Student: Which surface does this nanobody cover on its target, a DUF904 domain-containing protein from Bradyrhizobium?

The target sequence is: MYKDAIIDELRQIELDVVEGEKRLAELEALLINLKRLNEDTAKVHAELEVMRKNQLDREQNRQRLLSLLHP

The starting binder is: EVQVVESGGGLVQPGGSLRLSCAASGFPPSTVIVAIAWYRQAPGNQHERVAIILSSGFAPYRDSVKGRFTISRDNAKNTGYLQMNSLKSEDTAVYYCATANSPRRILNVEYDYWGQGTQVTVSS

Computed backbone of the complex, before any changes:
């Protein structure tokens, strides 16, 4: 795999990682908000589980691409 | 200048429907409204949150309105909506739209901007 192709793909995955971090921060803030108001948190917990898995997958892909640049 | 303006309130019979709109304007083009919330207040009562929707579309509701109310948003227009079906007399209140531009506001149960409110009256 050529370095230029890896760098381009790495740029895209880094944008996706940052967007995922923002989405997680928003939903984690809502979890605390719901707890403070004594509101049901089950739906937020379920959505957080999905988001965290997807974010982990994005972070693993970033690490894979980085390892291709620095064998 | 940032403005938040509600519309769509009115008088309706029990079982009826209303759709409220919350138009947010005057934000810089790069601004992200992280959350839009609807609150309501009846005379002699405290404000209570009816629903909140994140920019992702995730939206929890107050238990008393679940299944009857739907919150939605159009991120391109910076506009939020509250579709109210199967209205009951206890839904009578002034409805307020509030916006938050950061997760910290949501975490602290705070909002950056509030509208002036729109009256919803449910009576036979």
């Amino acid at each position: 795999m050529y370095k230029d192709a890896i760098i381009d793909e790495l740029r895209q995955i880094e944008l996706d990682v940052v967007e995922g971090e923002k989405r997680l921060a928003e939903l984690e803030a809502l979890l605390i908000n719901l707890k403070r108001l004594n509101e049901d948190t089950a739906k937020v917990h379920a959505e957080l589980e999905v988001m965290r898995k997807n974010q982990l997958d994005r972070e693993q892909n970033r690490q894979r691409l980085l390892s291709l640049l620095h064998p | 200048e940032v403005q938040v303006v509600e519309s769509g309130g009115g008088l309706v019979q029990p079982g009826g429907s209303l759709r409220l709109s919350c138009a947010a304007s005057g934000f810089p083009p790069s601004t992200v409204i992280v959350a839009i919330a609807w609150y309501r207040q009846a005379p002699g009562n405290q404000h209570e949150r009816v629903a909140i929707i994140l920019s992702s579309g995730f939206a929890p509701y107050r238990d008393s309105v679940k299944g009857r109310f739907t919150i939605s948003r159009d991120n391109a227009k910076n506009t939020g909506y509250l579709q109210m079906n199967s209205l009951k007399s206890e839904d009578t209140a002034v409805y307020y739209c509030a916006t938050a531009n950061s997760p910290r506001r949501i975490l602290n149960v705070e909002y950056d901007y509030w509208g002036q409110g729109t009256q919803v009256t449910v009576s036979s």

Tutor: It covers a mostly helical face, where target leucines L27 and L30 lie between charged R23 and E26 on one side and N33 and R36 on the other. Every structure and outcome here comes from computed predictions of the interface, with nothing measured. Numbering is sequential along each chain, without an antibody scheme. Each candidate changes the best design so far, called the parent.

Student: Weaker or stronger: the binder with V34->K, in CDR1?

Tutor: Much weaker, by prediction. Valine rests against target E26. Lysine might seem a natural partner for that glutamate, but the candidate has no reliable modelled pose. Perhaps the position lacks room for a long, charged chain.

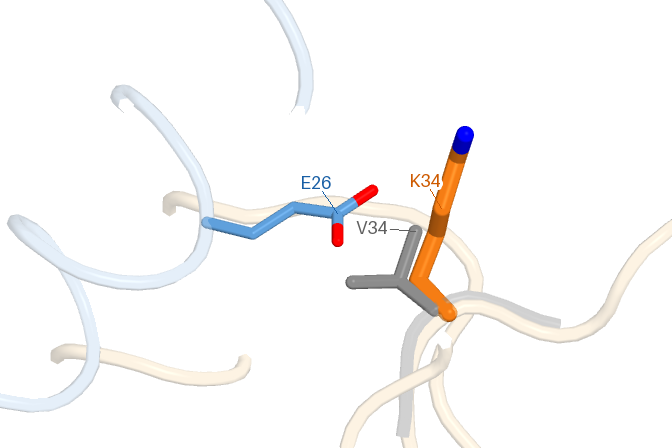
V34->K overlaid on the parent's pose near target E26, with the old side chain gray, the new one orange and target residues blue. These views use one predicted model apiece and draw its polar contacts as dashes; a bond that most other predictions lack is treated as absent in the text.

Student: Does F58->N, in CDR2, make the association less stable?

Tutor: Yes, far less stable in the prediction. The ring lies across target L27, L30, K43, V44 and E47. Small, polar asparagine probably cannot cover that patch, and no convincing complex emerges.

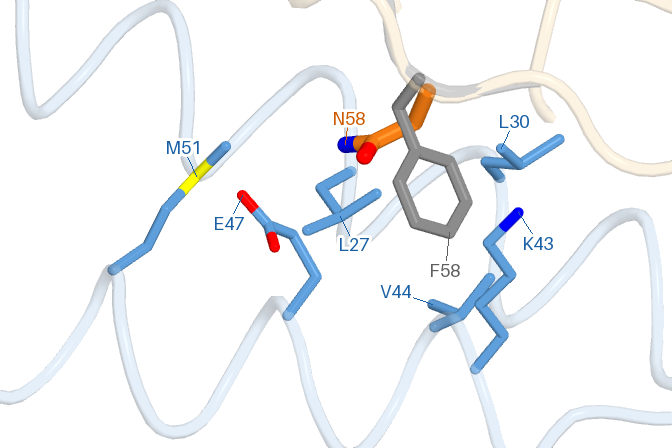
F58->N on the parent's pose, with target L27, L30, K43, V44, E47 and M51.

Student: What's the binding outcome of I106->P, in CDR3?

Tutor: A large predicted reduction, with the pose left uncertain. Isoleucine touches target A29, L30 and N33 and makes a backbone hydrogen bond with N33. Proline restricts the backbone and lacks an amide hydrogen, so it may disturb both packing and bonding.

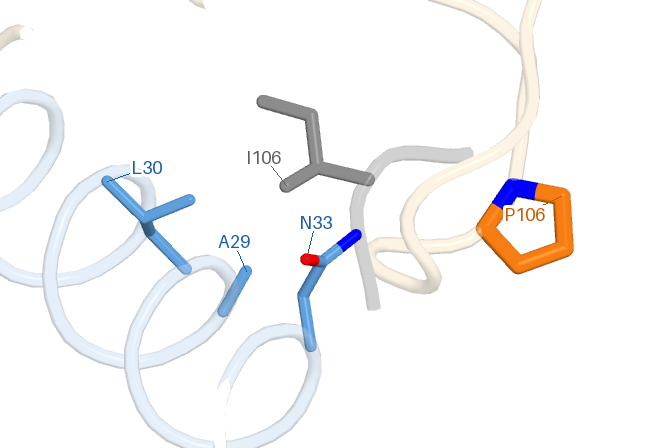
I106->P on the parent's pose, with target A29, L30 and N33.

Student: Is the binder weaker or stronger with S55->N, in CDR2?

Tutor: It is predicted to be far weaker. Serine hydrogen-bonds to target R23 and E26. Asparagine can form such bonds too, yet this candidate cannot be placed reliably, suggesting that serine's small size matters.

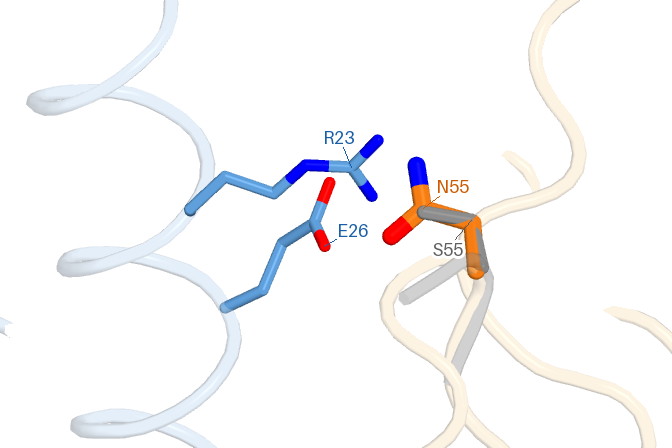
S55->N on the parent's pose, with target R23 and E26.

Student: Does L107->I, in CDR3, destabilize the association?

Tutor: No, the modelled association becomes far more stable, and this candidate becomes the parent. Both isomers touch target A29 and I32 and make a backbone hydrogen bond with R36. Elsewhere, binder P60, P103 and V109 lose touch with target L34, E26 and N33, respectively. These contacts don't explain the gain.

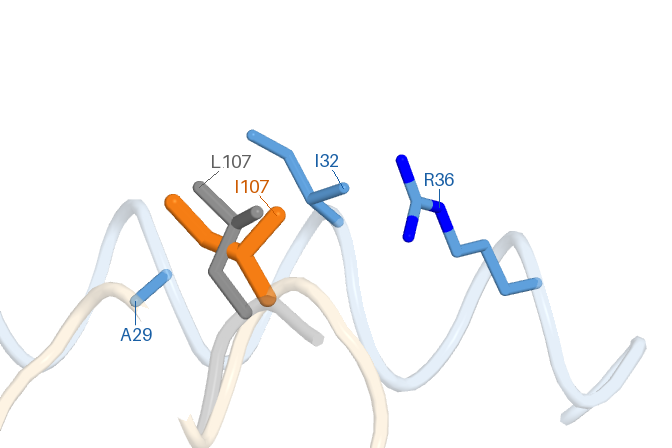
L107->I beside target A29, I32 and R36.

Student: What happens to binding with L54->Y, in CDR2?

Tutor: A steep predicted drop. Leucine nestles against target E26, L27 and L30, whereas tyrosine yields no dependable pose. Its larger, rigid ring may not fit there.

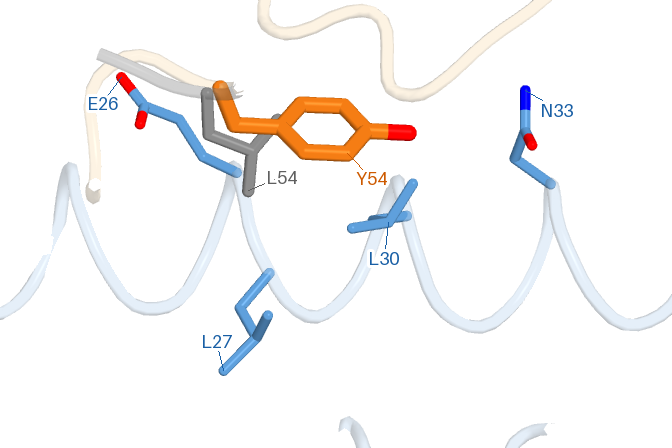
L54->Y on the parent's pose, with target E26, L27, L30 and N33.

Student: Weaker or stronger with S55->D?

Tutor: Much weaker, as computed, and without a trustworthy pose. In this parent, serine has a hydrogen bond to target E26 and a backbone one with R23. Aspartate could repel E26, but neutral asparagine also fares badly, so size or bonding geometry is the likelier shared problem.

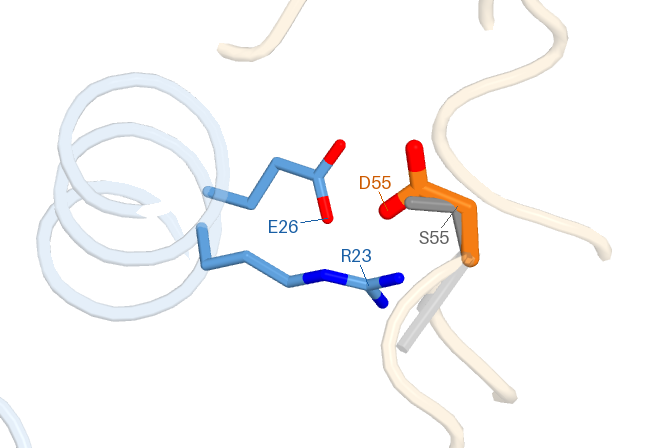
S55->D on the parent's pose, with target R23 and E26.

Student: Does N108->Y, in CDR3, make the complex less stable?

Tutor: Yes, predicted stability falls. Asparagine hydrogen-bonds to target R36, while tyrosine only leans against it. The lost bond may matter, though binder I106 and V109 also lose packing against target N33 and L37, respectively, and binder K66 approaches the like-charged target K43.

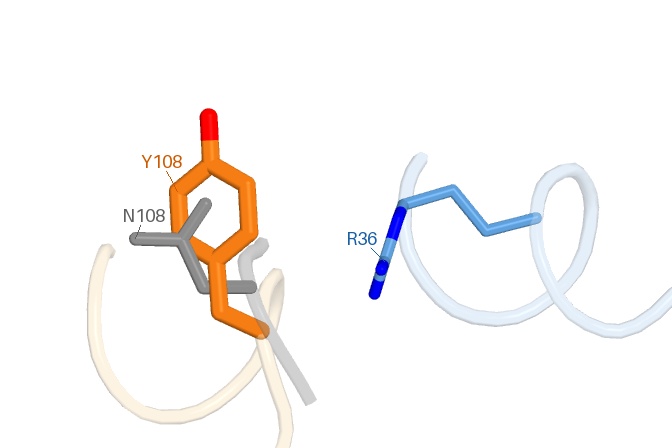
N108->Y beside target R36.

Student: What's the outcome of S56->T, in CDR2?

Tutor: No meaningful shift is predicted. Either residue rests on target R23, so the extra methyl group seems to add little. Serine stays.

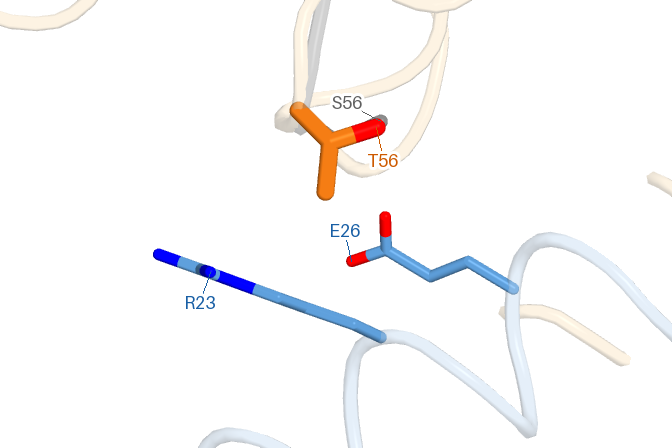
S56->T beside target R23 and E26.

Student: Weaker or stronger: the binder with P60->V, in CDR2?

Tutor: Far stronger in the prediction, so the change is carried forward. Valine touches target L30 just as proline does, but neighbouring binder A59 gains a backbone hydrogen bond with target K43. Removing proline's ring may let the backbone settle into that bond.

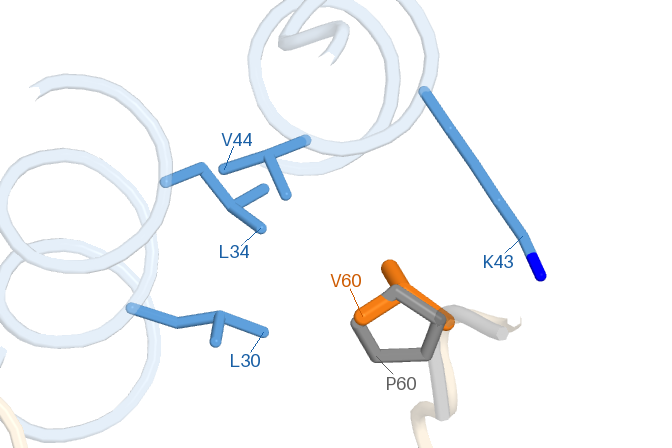
P60->V beside target L30, L34, K43 and V44.

Student: Does V32->R, in CDR1, make the association less stable?

Tutor: No, it is predicted to become more stable, and this is the new parent. Valine has no consistent target contact. Arginine forms salt bridges with target E19 and E26 and lies against K22, which apparently outweighs the nearby positive charges of K22 and R23. Binder V60 also picks up target L34.

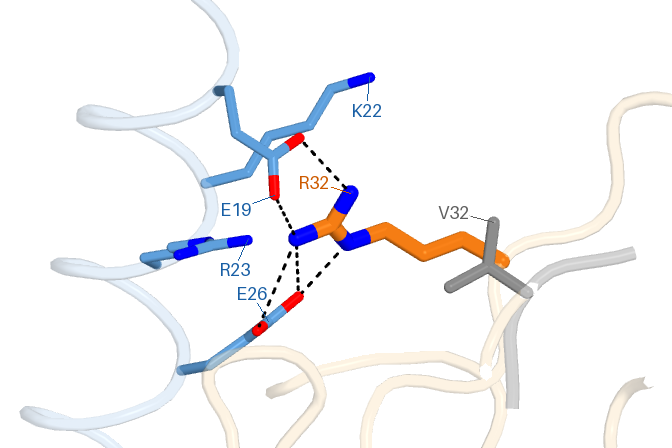
V32->R beside target E19, K22, R23 and E26.

Student: What does V109->L, in CDR3, do to binding?

Tutor: Very little, by prediction, so valine stays. Leucine keeps the contact with target L37 and adds N33, but binder I106 loses target L30, and binder N108 loses its hydrogen bond to target R36. Gains and losses may cancel.

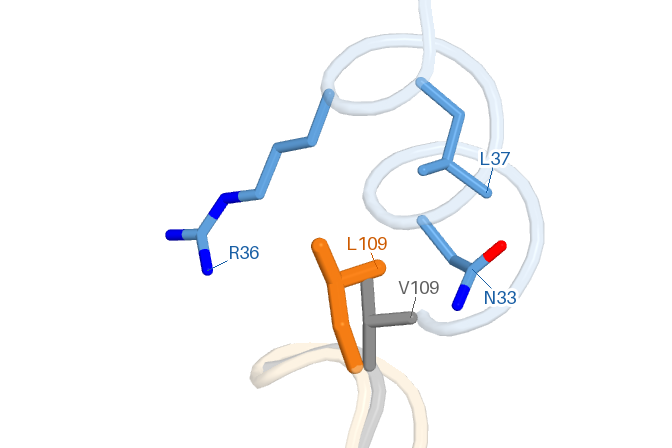
V109->L beside target N33, R36 and L37.

Student: Weaker or stronger with R32->I?

Tutor: Weaker, as modelled. Isoleucine only grazes target K22, the salt bridges to E19 and E26 vanish, and binder V60 loses target L34. With valine and isoleucine both trailing arginine, reach and positive charge seem useful here.

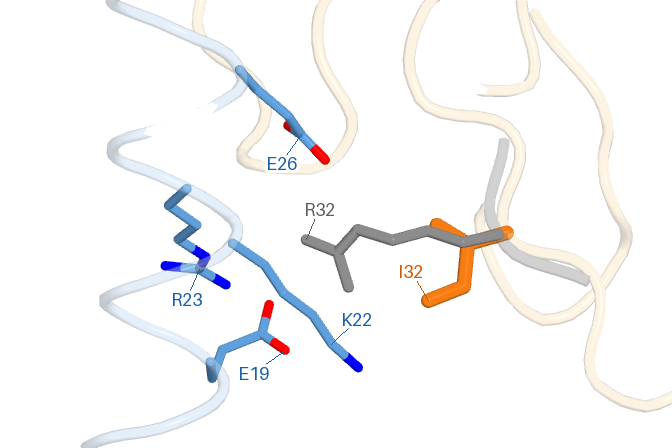
R32->I beside target E19, K22, R23 and E26.

Student: Does I107->M destabilize the complex?

Tutor: No, computed stability is about the same, and isoleucine stays. Methionine still covers target A29 and I32, though the backbone bond with R36 goes. New contacts from binder P103 to target E26 and binder V109 to target N33 may compensate.

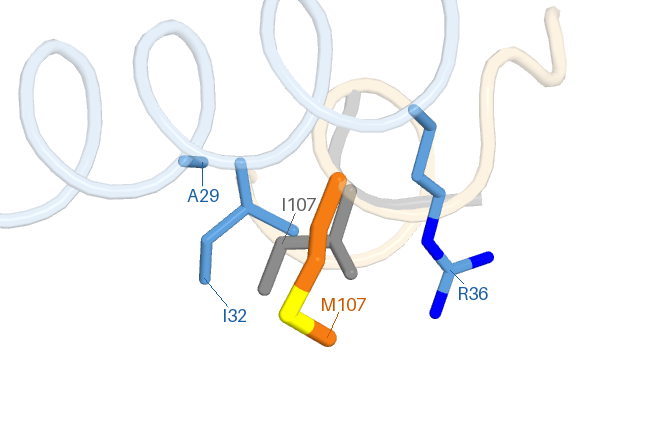
I107->M beside target A29, I32 and R36.

Student: What's the binding outcome of going back, with I107->L?

Tutor: No meaningful predicted shift, so the parent stands. Contacts with target A29, I32 and R36 persist, and binder P103 and V109 gain the same contacts as with methionine. Isoleucine's large earlier advantage doesn't reappear. It may depend on the rest of the binder, which now carries V32->R/P60->V, but the contacts don't settle that.

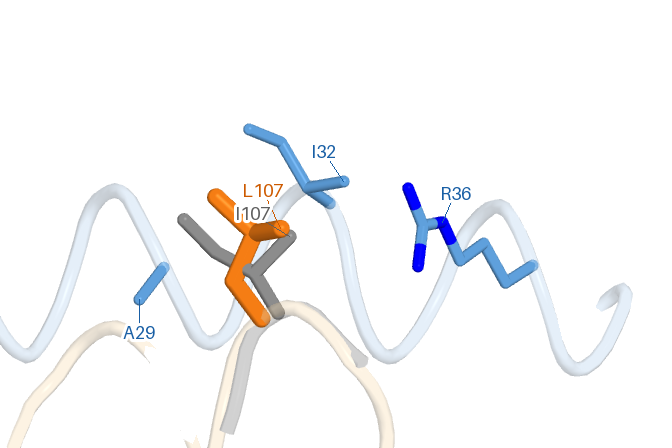
I107->L beside target A29, I32 and R36.

Student: Is the binder weaker or stronger with F58->H?

Tutor: Far weaker, by prediction, with no credible pose. Histidine keeps a ring, but a smaller, more polar one. Together with asparagine, it suggests that the patch around target L27, L30 and V44 needs a broad nonpolar partner.

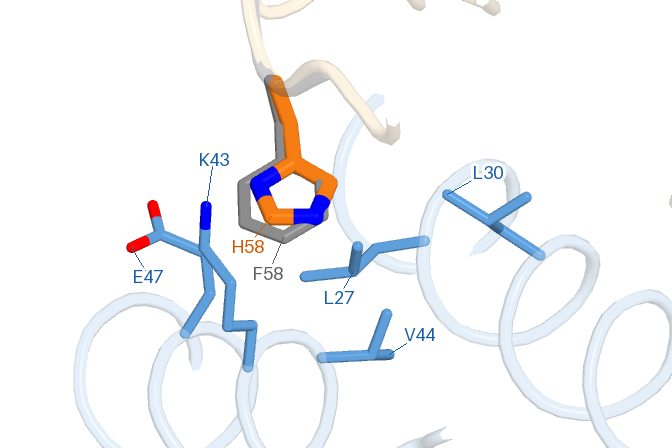
F58->H on the parent's pose, with target L27, L30, K43, V44 and E47.

Student: Does S56->M make the association less stable?

Tutor: No, expected stability is about the same. Methionine keeps the contact with target R23 and reaches E26 and M51, while binder S55 gains a backbone bond with target E26. Touching more surface need not help, and serine is kept.

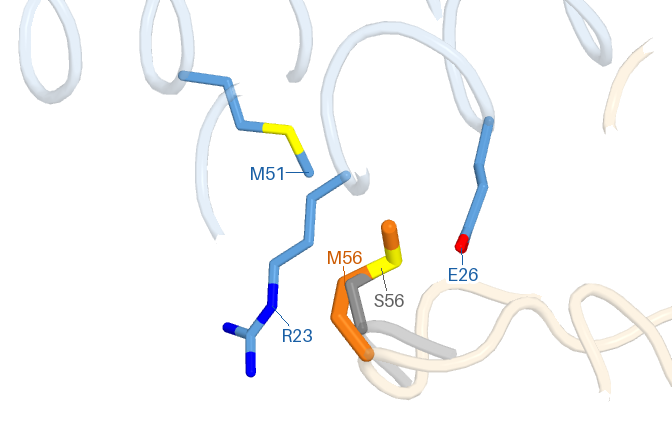
S56->M beside target R23, E26 and M51.

Student: What's the binding outcome of V109->D?

Tutor: No real shift is predicted, so valine remains. Aspartate trades packing against target L37 for a hydrogen bond to N33. Target N33 also gains a backbone bond with binder I107 but loses packing with binder I106, and binder R49 loses its salt bridge to target E39. The exchanges seem to balance.

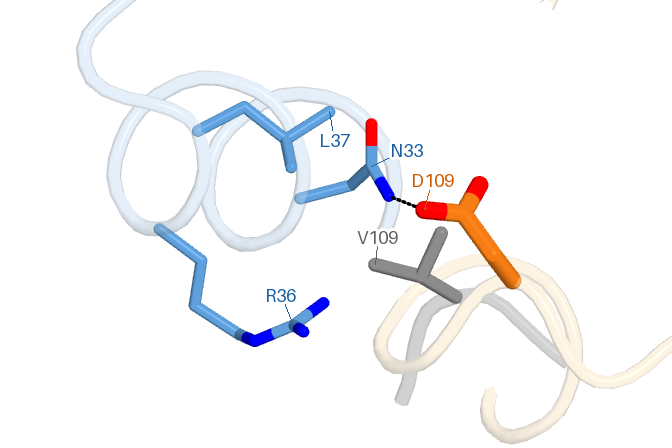
V109->D beside target N33, R36 and L37.

Student: Which design comes out best overall?

Tutor: The one carrying V32->R/P60->V/L107->I. It has a confidently modelled interface and is predicted to bind far better than the start.

Its sequence is: EVQVVESGGGLVQPGGSLRLSCAASGFPPSTRIVAIAWYRQAPGNQHERVAIILSSGFAVYRDSVKGRFTISRDNAKNTGYLQMNSLKSEDTAVYYCATANSPRRIINVEYDYWGQGTQVTVSS

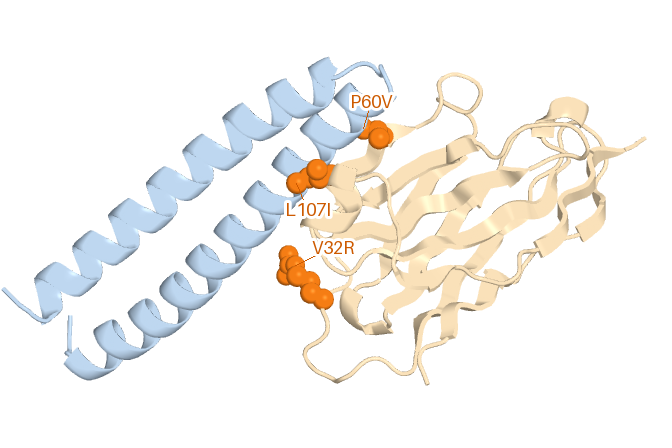
The whole final complex, with the target pale blue, the binder pale orange and the side chains of V32->R/P60->V/L107->I as orange spheres.

Student: So what does this target want from a binder?

Tutor: The predictions favor a closely fitted nonpolar core, with binder L54, F58 and I106 gathered around target L30. Beside target E26, they favor compact V34 and the small hydroxyl side chain of S55. Around that core, they prefer arginine at binder position 32 to reach target E19 and E26, valine over proline at 60, and hydrogen-bonding asparagine over tyrosine at 108.

Binder position 107 suits a nonpolar side chain, with isoleucine, leucine and methionine comparable in the final design, while 56 and 109 tolerate the alternatives tried. The changes to avoid, by these predictions, are smaller polar residues at 58, tyrosine at 54, lysine at 34, asparagine or aspartate at 55, and proline at 106.